The target was the energy transducer TonB from Bacteroidales, possibly a single domain of it: MKKILIIIAVLLFLQASAQGYRSCEDKQLLVSKLSHICKYPIKLQASNQEAIVAIEYKTDNKGNVVKRKVVDCNNKKFKSATLEAFDKVKNIRINKLQQTDTIYFQYKIQGSLTPIHPLTDVEIIGYGSYDIPILMK

The starting design was an 89-residue minibinder: GLRRIPYSAFTPENIADQRVYFARDKDGNPVLAVVITDTNGNIYIGTIPADADLGEEEDAEFVNVRDLTEEDKAKLSPDILALVEKYLQ

A model of the two together, with the target as the first chain:
Amino acid sequence: MKKILIIIAVLLFLQASAQGYRSCEDKQLLVSKLSHICKYPIKLQASNQEAIVAIEYKTDNKGNVVKRKVVDCNNKKFKSATLEAFDKVKNIRINKLQQTDTIYFQYKIQGSLTPIHPLTDVEIIGYGSYDIPILMK
Amino acid sequence: GLRRIPYSAFTPENIADQRVYFARDKDGNPVLAVVITDTNGNIYIGTIPADADLGEEEDAEFVNVRDLTEEDKAKLSPDILALVEKYLQ
Repeated sequence: MKKILIIIAVLLFLQASAQGYRSCEDKQLLVSKLSHICKYPIKLQASNQEAIVAIEYKTDNKGNVVKRKVVDCNNKKFKSATLEAFDKVKNIRINKLQQTDTIYFQYKIQGSLTPIHPLTDVEIIGYGSYDIPILMK
Repeated sequence: GLRRIPYSAFTPENIADQRVYFARDKDGNPVLAVVITDTNGNIYIGTIPADADLGEEEDAEFVNVRDLTEEDKAKLSPDILALVEKYLQ
């Protein structure tokens, strides 16, 4: 009796591990693509604004994104840019799994004291703005 | 002629540096002047209205500062000319 329960637990663990690997692979592919295309909005860089934006998405059993929404955001000015970047790449899938997951984007000005949060998946770095009048006097 | 490159043609990987400056156009309207150094060392300048939306940012036109003639420079606002001269040094 106890040996049978141990065998079942091992088999369930192996199945869960394989499914976790494939779900992680799909998320990491999205994160990689987003890191290549997501740019700092020029206006928000100019005003030294920063943000963390979290997008939750759900896929169906064909791997298509059927829902996505911003579930956490500390600066709403970054919402539309972040959603536009996500929408450009959301359907790039390897495993076509039904899943729910969250991608954390952090917009940080270079040299600010704001730390990179441990949950950040996509880091977007912007440089601060300068005043021109000093350059020509 | 003068080659114009939209901002949408730049990617995070090919930008070595991007600086944003508060500036004014010839009419005194506020603009953002953006100077991009690419990974090959080319230096591009473009402007957008200070109130531009994301679509206007992506369509903003950039020119290589080394391609500007004296005729081109004469058409620039004092603020933009100052930036061009800084980056030509």

The site had two parts. Target residues Ser35 to Ala46 formed helical segments and a connecting loop, with Ile42 among the binder's nonpolar side chains. Alongside, target Tyr130 paired its backbone with the binder's first strand, and target Ile132 and Leu135 met the binder's second helix. All structures and binding effects here were predicted, and none was measured. Each variant was built on the template, meaning the best design so far.

## Variant 1: I48R

Binder Ile48, in the third strand, rested against target Ile42. With I48R the modelled interaction got far weaker. No reliable pose emerged, plausibly because a charged group is costly to bury against a hydrocarbon side chain.

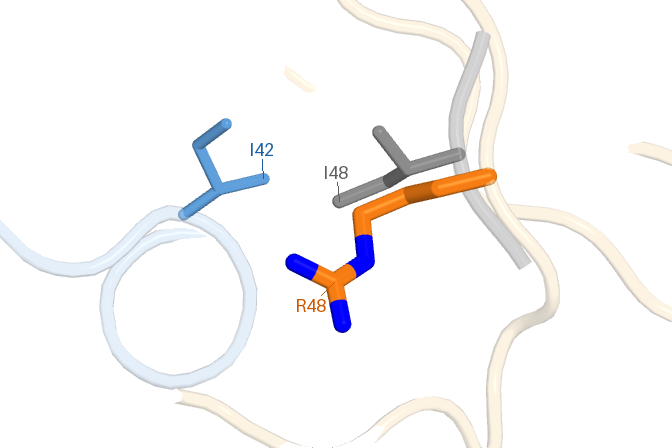
I48R beside target Ile42, with the old side chain gray, the new one orange and target residues blue. In every panel, a dashed line is a polar contact in that particular model; the description keeps to bonds found in a majority of the models.

## Variant 2: R19M, L32V, E57F

Binder Arg19 hydrogen-bonded to target Tyr130, and binder Leu32 touched target Lys43 and Ala46. In a binder loop, Glu57 hydrogen-bonded to the backbone of target Ile42 and Lys43. Together the edits weakened the modelled interaction greatly. The binder could not be placed with confidence. Phenylalanine cannot reproduce glutamate's hydrogen bonds, but any of the edits could have contributed.

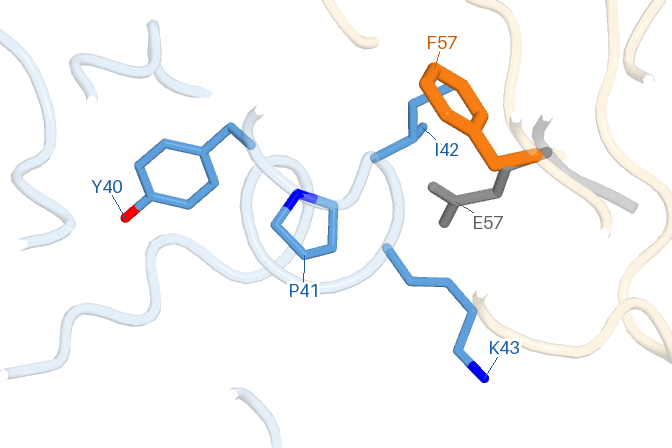
E57F, laid onto the template's pose, with target Tyr40, Pro41, Ile42 and Lys43.

## Variant 3: S8W, E13H, R19F

Binder Ser8 grazed target Lys39, while binder Glu13 and Arg19 hydrogen-bonded to target His36 and Tyr130, respectively. The modelled interaction was essentially unchanged, and the template stayed. All the new side chains remained near the same partners, but both hydrogen bonds disappeared, as did binder Glu58's salt bridge to target Lys39. Those links were perhaps dispensable, or their loss was offset.

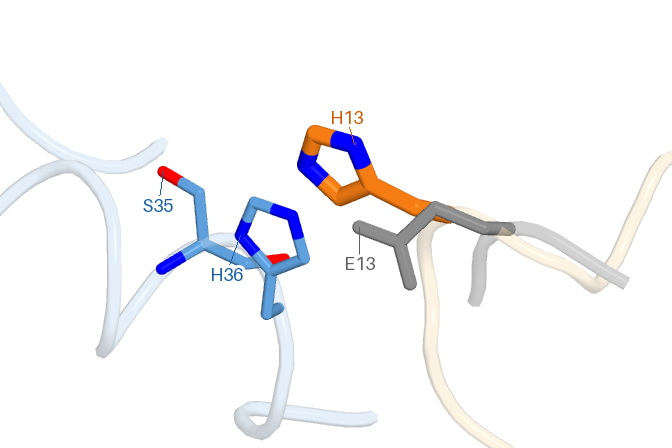
E13H with target Ser35 and His36.

## Variant 4: E57I

Besides bonding to the target backbone, binder Glu57 lay against target Pro41 and Ile42. E57I alone made the modelled interaction much weaker, leaving no dependable pose. A carboxylate suits the exposed backbone amides at the start of a helix, and isoleucine probably left them unsatisfied.

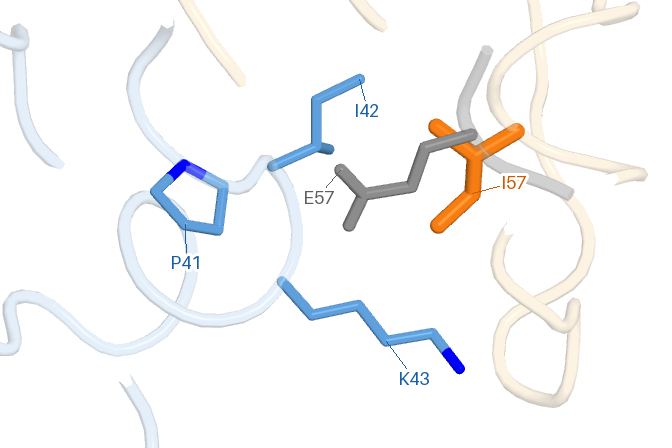
E57I with target Pro41, Ile42 and Lys43.

## Variant 5: A52M

Ala52, in a binder loop, hydrogen-bonded through its backbone to target Lys43. Methionine left the modelled interaction about the same and was not kept. Nearby contacts shifted, but that bond survived, as might be expected for one that needs no side chain.

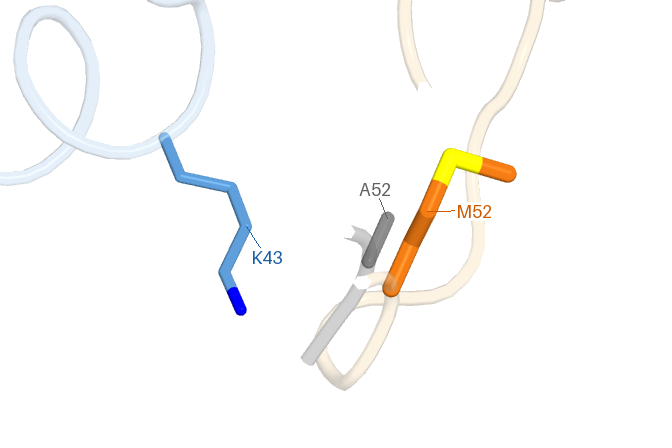
A52M beside target Lys43.

## Variant 6: S8P

Binder Ser8 sat in a loop, only brushing target Lys39. The modelled interaction got weaker with proline, and the pose became uncertain. Proline restricts the backbone, so it may have distorted the loop through which binder Tyr7 and Phe10 bonded to that lysine.

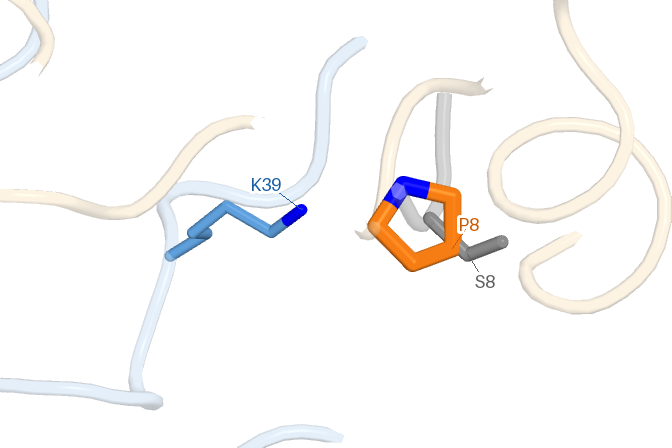
S8P near target Lys39.

## Variant 7: E13D

Glu13, in the same binder loop, leaned on target His36 and hydrogen-bonded to it. Shortening it to aspartate strengthened the modelled interaction, and this variant became the template. Asp13 kept both contacts, and binder Arg19 now also touched target Tyr127. The shorter acid may have held the histidine with less loss of flexibility, though the contacts alone did not settle this.

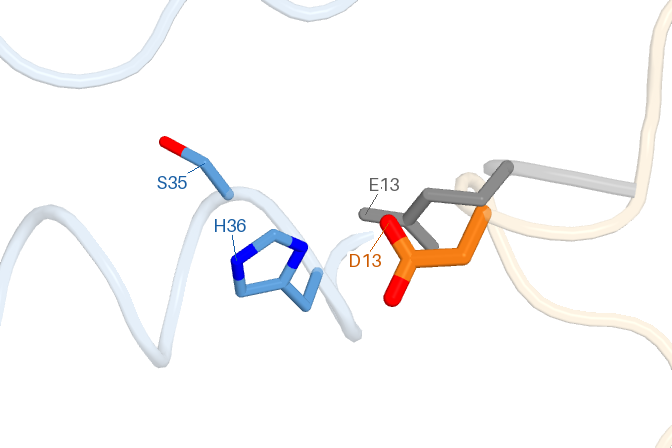
E13D with target Ser35 and His36.

## Variant 8: V20I, A52E, D79E

Val20, in the binder's first strand, touched target Ile42, Gln45 and Ala46. Binder Ala52 made its backbone bond to target Lys43, and binder Asp79, in the second helix, had no steady contact in this template. The modelled interaction got stronger, and all three edits were carried forward.

Ile20 traded target Ala46 for Ser129 and paired its backbone with target Tyr130, so it may have bridged the two parts of the site better. Glu79 just reached target Ile132. Glu52 let go of target Lys43, which instead met binder Ile48, the backbone of binder Pro49 and, through a salt bridge, binder Asp51. This variant alone could not apportion the credit.

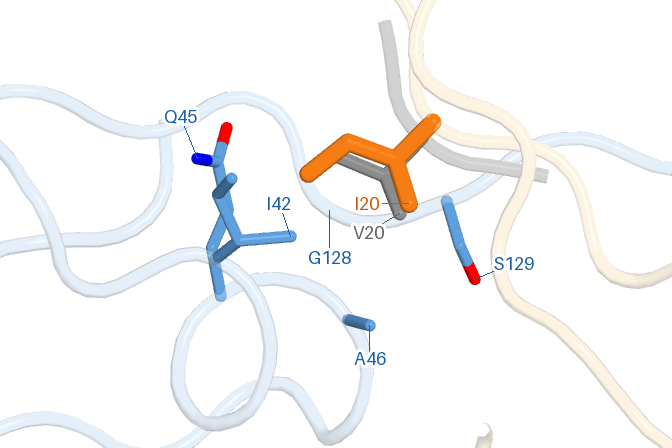
V20I among target Ile42, Gln45, Ala46 and Ser129.

## Variant 9: L54W

Leu54, in a binder loop, lay against target Lys43 and Leu44. Tryptophan gave a weaker modelled interaction. It scarcely reached the lysine, and binder Phe22 lost contact with target Ala46. The ring was probably too bulky to settle where leucine had.

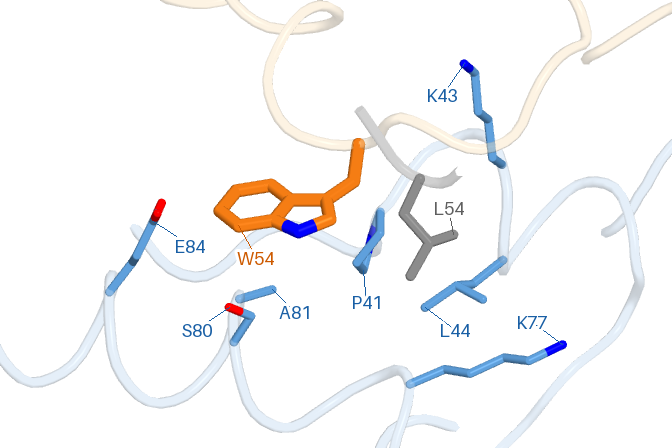
L54W with target Pro41, Lys43, Leu44 and Ala81.

## Variant 10: F22K

Phe22, in the binder's first strand, touched target Ala46 and Ser129 and paired its backbone with target Tyr130. With lysine the modelled interaction grew stronger, and the edit joined the template. Lys22 kept the serine contact and the backbone bond but gave up the alanine. Attraction to nearby target Asp131 could have helped, although no salt bridge appeared.

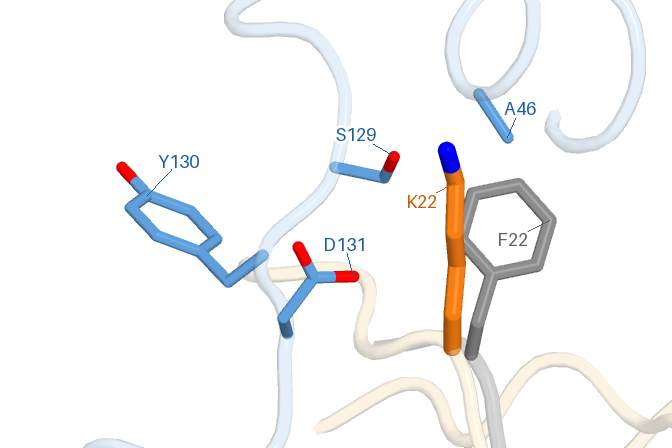
F22K with target Ala46, Ser129, Tyr130 and Asp131.

## Variant 11: P12K, Y21W, E52A

Binder Pro12 nestled against target His36, Ile37 and Lys39, and binder Tyr21 against target Tyr130 and Ile132. Binder Glu52 had no lasting partner. The modelled interaction came out far weaker.

Lys12 added hydrogen bonds to the backbone of target Ser35, His36 and Glu123, and Trp21 kept the tyrosine's partners. However, target Lys43, which Ala52 only skimmed, lost binder Leu32, Ile48 and Pro49. That loss may have outweighed the new bonds, but no single edit could be blamed.

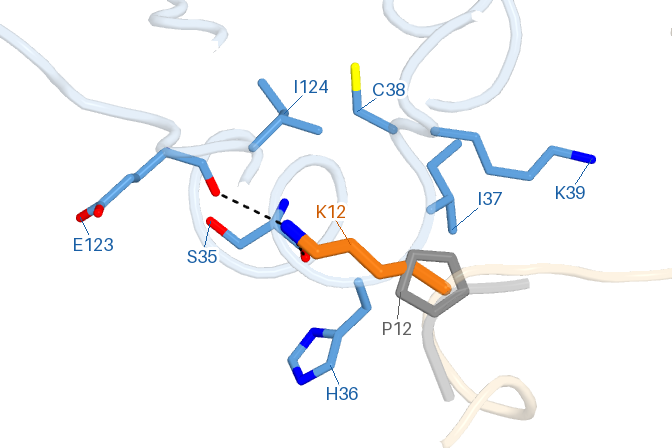
P12K with target Ser35, His36, Ile37, Lys39 and Glu123.

## Variant 12: K22S, E57V, L83I

Binder Lys22 paired with target Tyr130, binder Glu57 held the backbone of target Ile42 and Lys43, and binder Leu83 touched target Ile132. These edits sharply weakened the modelled interaction. Ser22 and Ile83 made no steady contacts, and Val57 hardly met target Ile42. Losing the glutamate was a likely contributor, given E57I, though both parts of the site lost contacts.

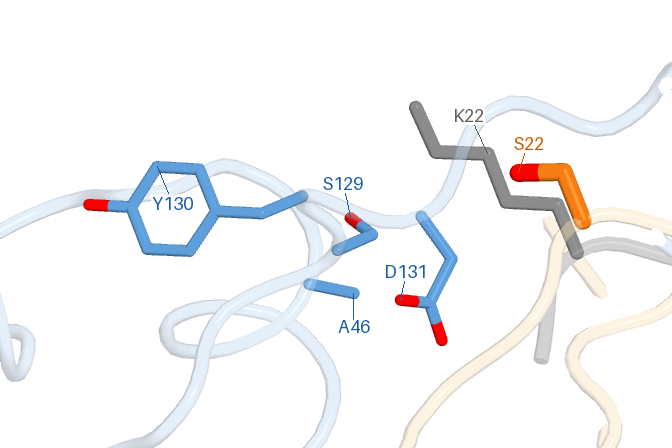
K22S with target Ala46, Ser129, Tyr130 and Asp131.

## Variant 13: L54K

Binder Leu54 still rested on target Lys43 and Leu44. Lysine made no appreciable difference to the modelled interaction and was not adopted. It found no steady partner, and binder Pro49 and Asp51 lost their bonds to target Lys43. Leucine's contacts thus seemed expendable, suggesting that tryptophan's problem had been bulk.

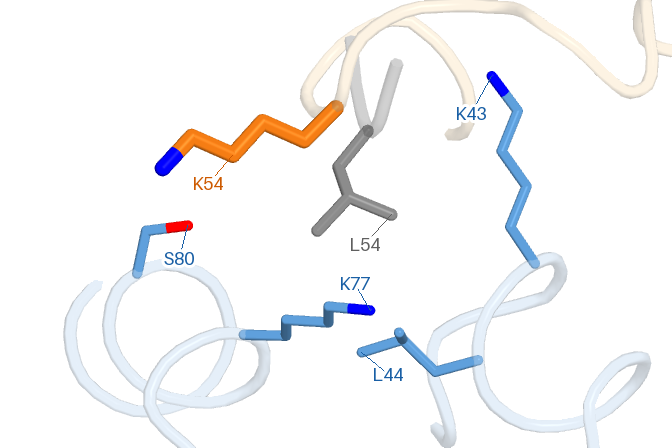
L54K with target Lys43, Leu44, Lys77 and Ser80.

## Variant 14: I20V

Binder Ile20 touched target Ile42, Gln45 and Ser129. Restoring valine made the modelled interaction far weaker. Val20 kept the backbone pairing but touched target Ala46 in place of Ser129, and binder Gln18 regained hydrogen bonds to target Gln45. In this template, isoleucine's extra carbon evidently mattered, perhaps by filling space toward the serine.

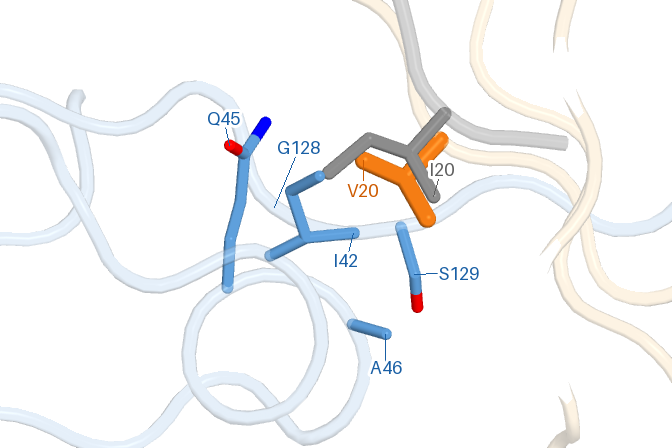
I20V among target Ile42, Gln45, Ala46 and Ser129.

## Variant 15: I20L

This edit moved a branch of binder Ile20, which spanned target Ile42 and Ser129, without changing its size. A much weaker modelled interaction followed. Leu20 retained target Gln45, Ser129 and the backbone pairing, but exchanged target Ile42 for Ala46. Reaching the serine was apparently insufficient without also holding Ile42.

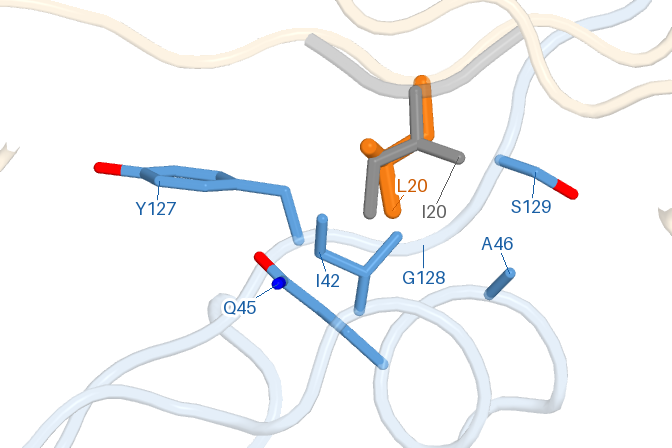
I20L among target Ile42, Gln45, Ala46 and Ser129.

## Variant 16: Y7E, D13T, I20M

Binder Tyr7 covered target Lys39 and Ile42, binder Asp13 bonded to target His36, and binder Ile20 lay between target Ile42 and Ser129. The modelled interaction weakened greatly, and no trustworthy pose remained. Disturbed packing around target Ile42 was a plausible cause, but the edits could not be separated.

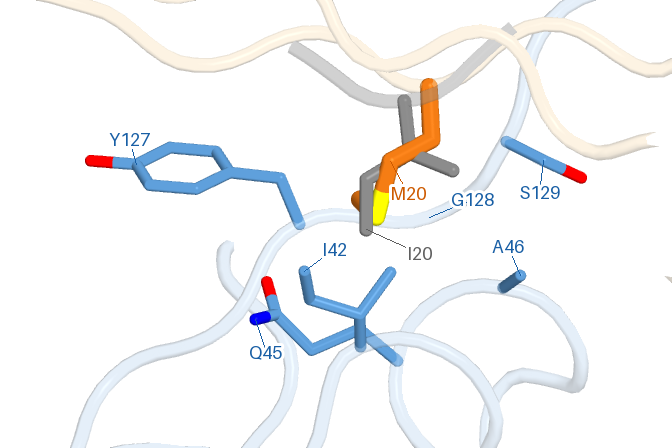
I20M among target Ile42, Gln45, Ala46 and Ser129.

## The final design

Variant 10 was the best overall, carrying E13D, V20I, F22K, A52E and D79E. Its interface was predicted with confidence, and its modelled interaction was far stronger than the starting design's.

Its sequence was: GLRRIPYSAFTPDNIADQRIYKARDKDGNPVLAVVITDTNGNIYIGTIPADEDLGEEEDAEFVNVRDLTEEDKAKLSPEILALVEKYLQ

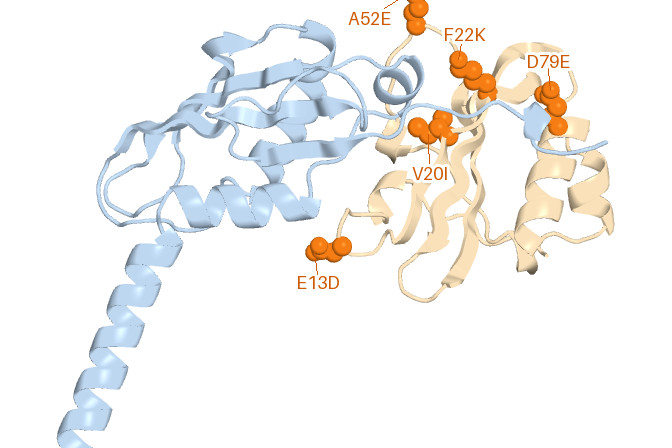
The final complex, with the target pale blue, the binder pale orange and side chains that differ from the start as orange spheres.

## What this target wanted

The predictions favored nonpolar packing around target Ile42, supplied by binder Tyr7, Ile20, Val34 and Ile48. Shape mattered at binder position 20, where isoleucine touched both target Ile42 and Ser129, while valine and leucine each missed one. They also favored glutamate at binder position 57 for the target backbone at Ile42 and Lys43, aspartate at binder position 13 beside target His36, and lysine over phenylalanine at binder position 22, with the strand still paired to target Tyr130.

In the binder, they argued against arginine at 48, a nonpolar residue at 57, proline at 8 and tryptophan at 54. Methionine at 52 and lysine at 54 were tolerated without benefit. Extra hydrogen bonds were a poor guide to predicted strength when the packing changed with them.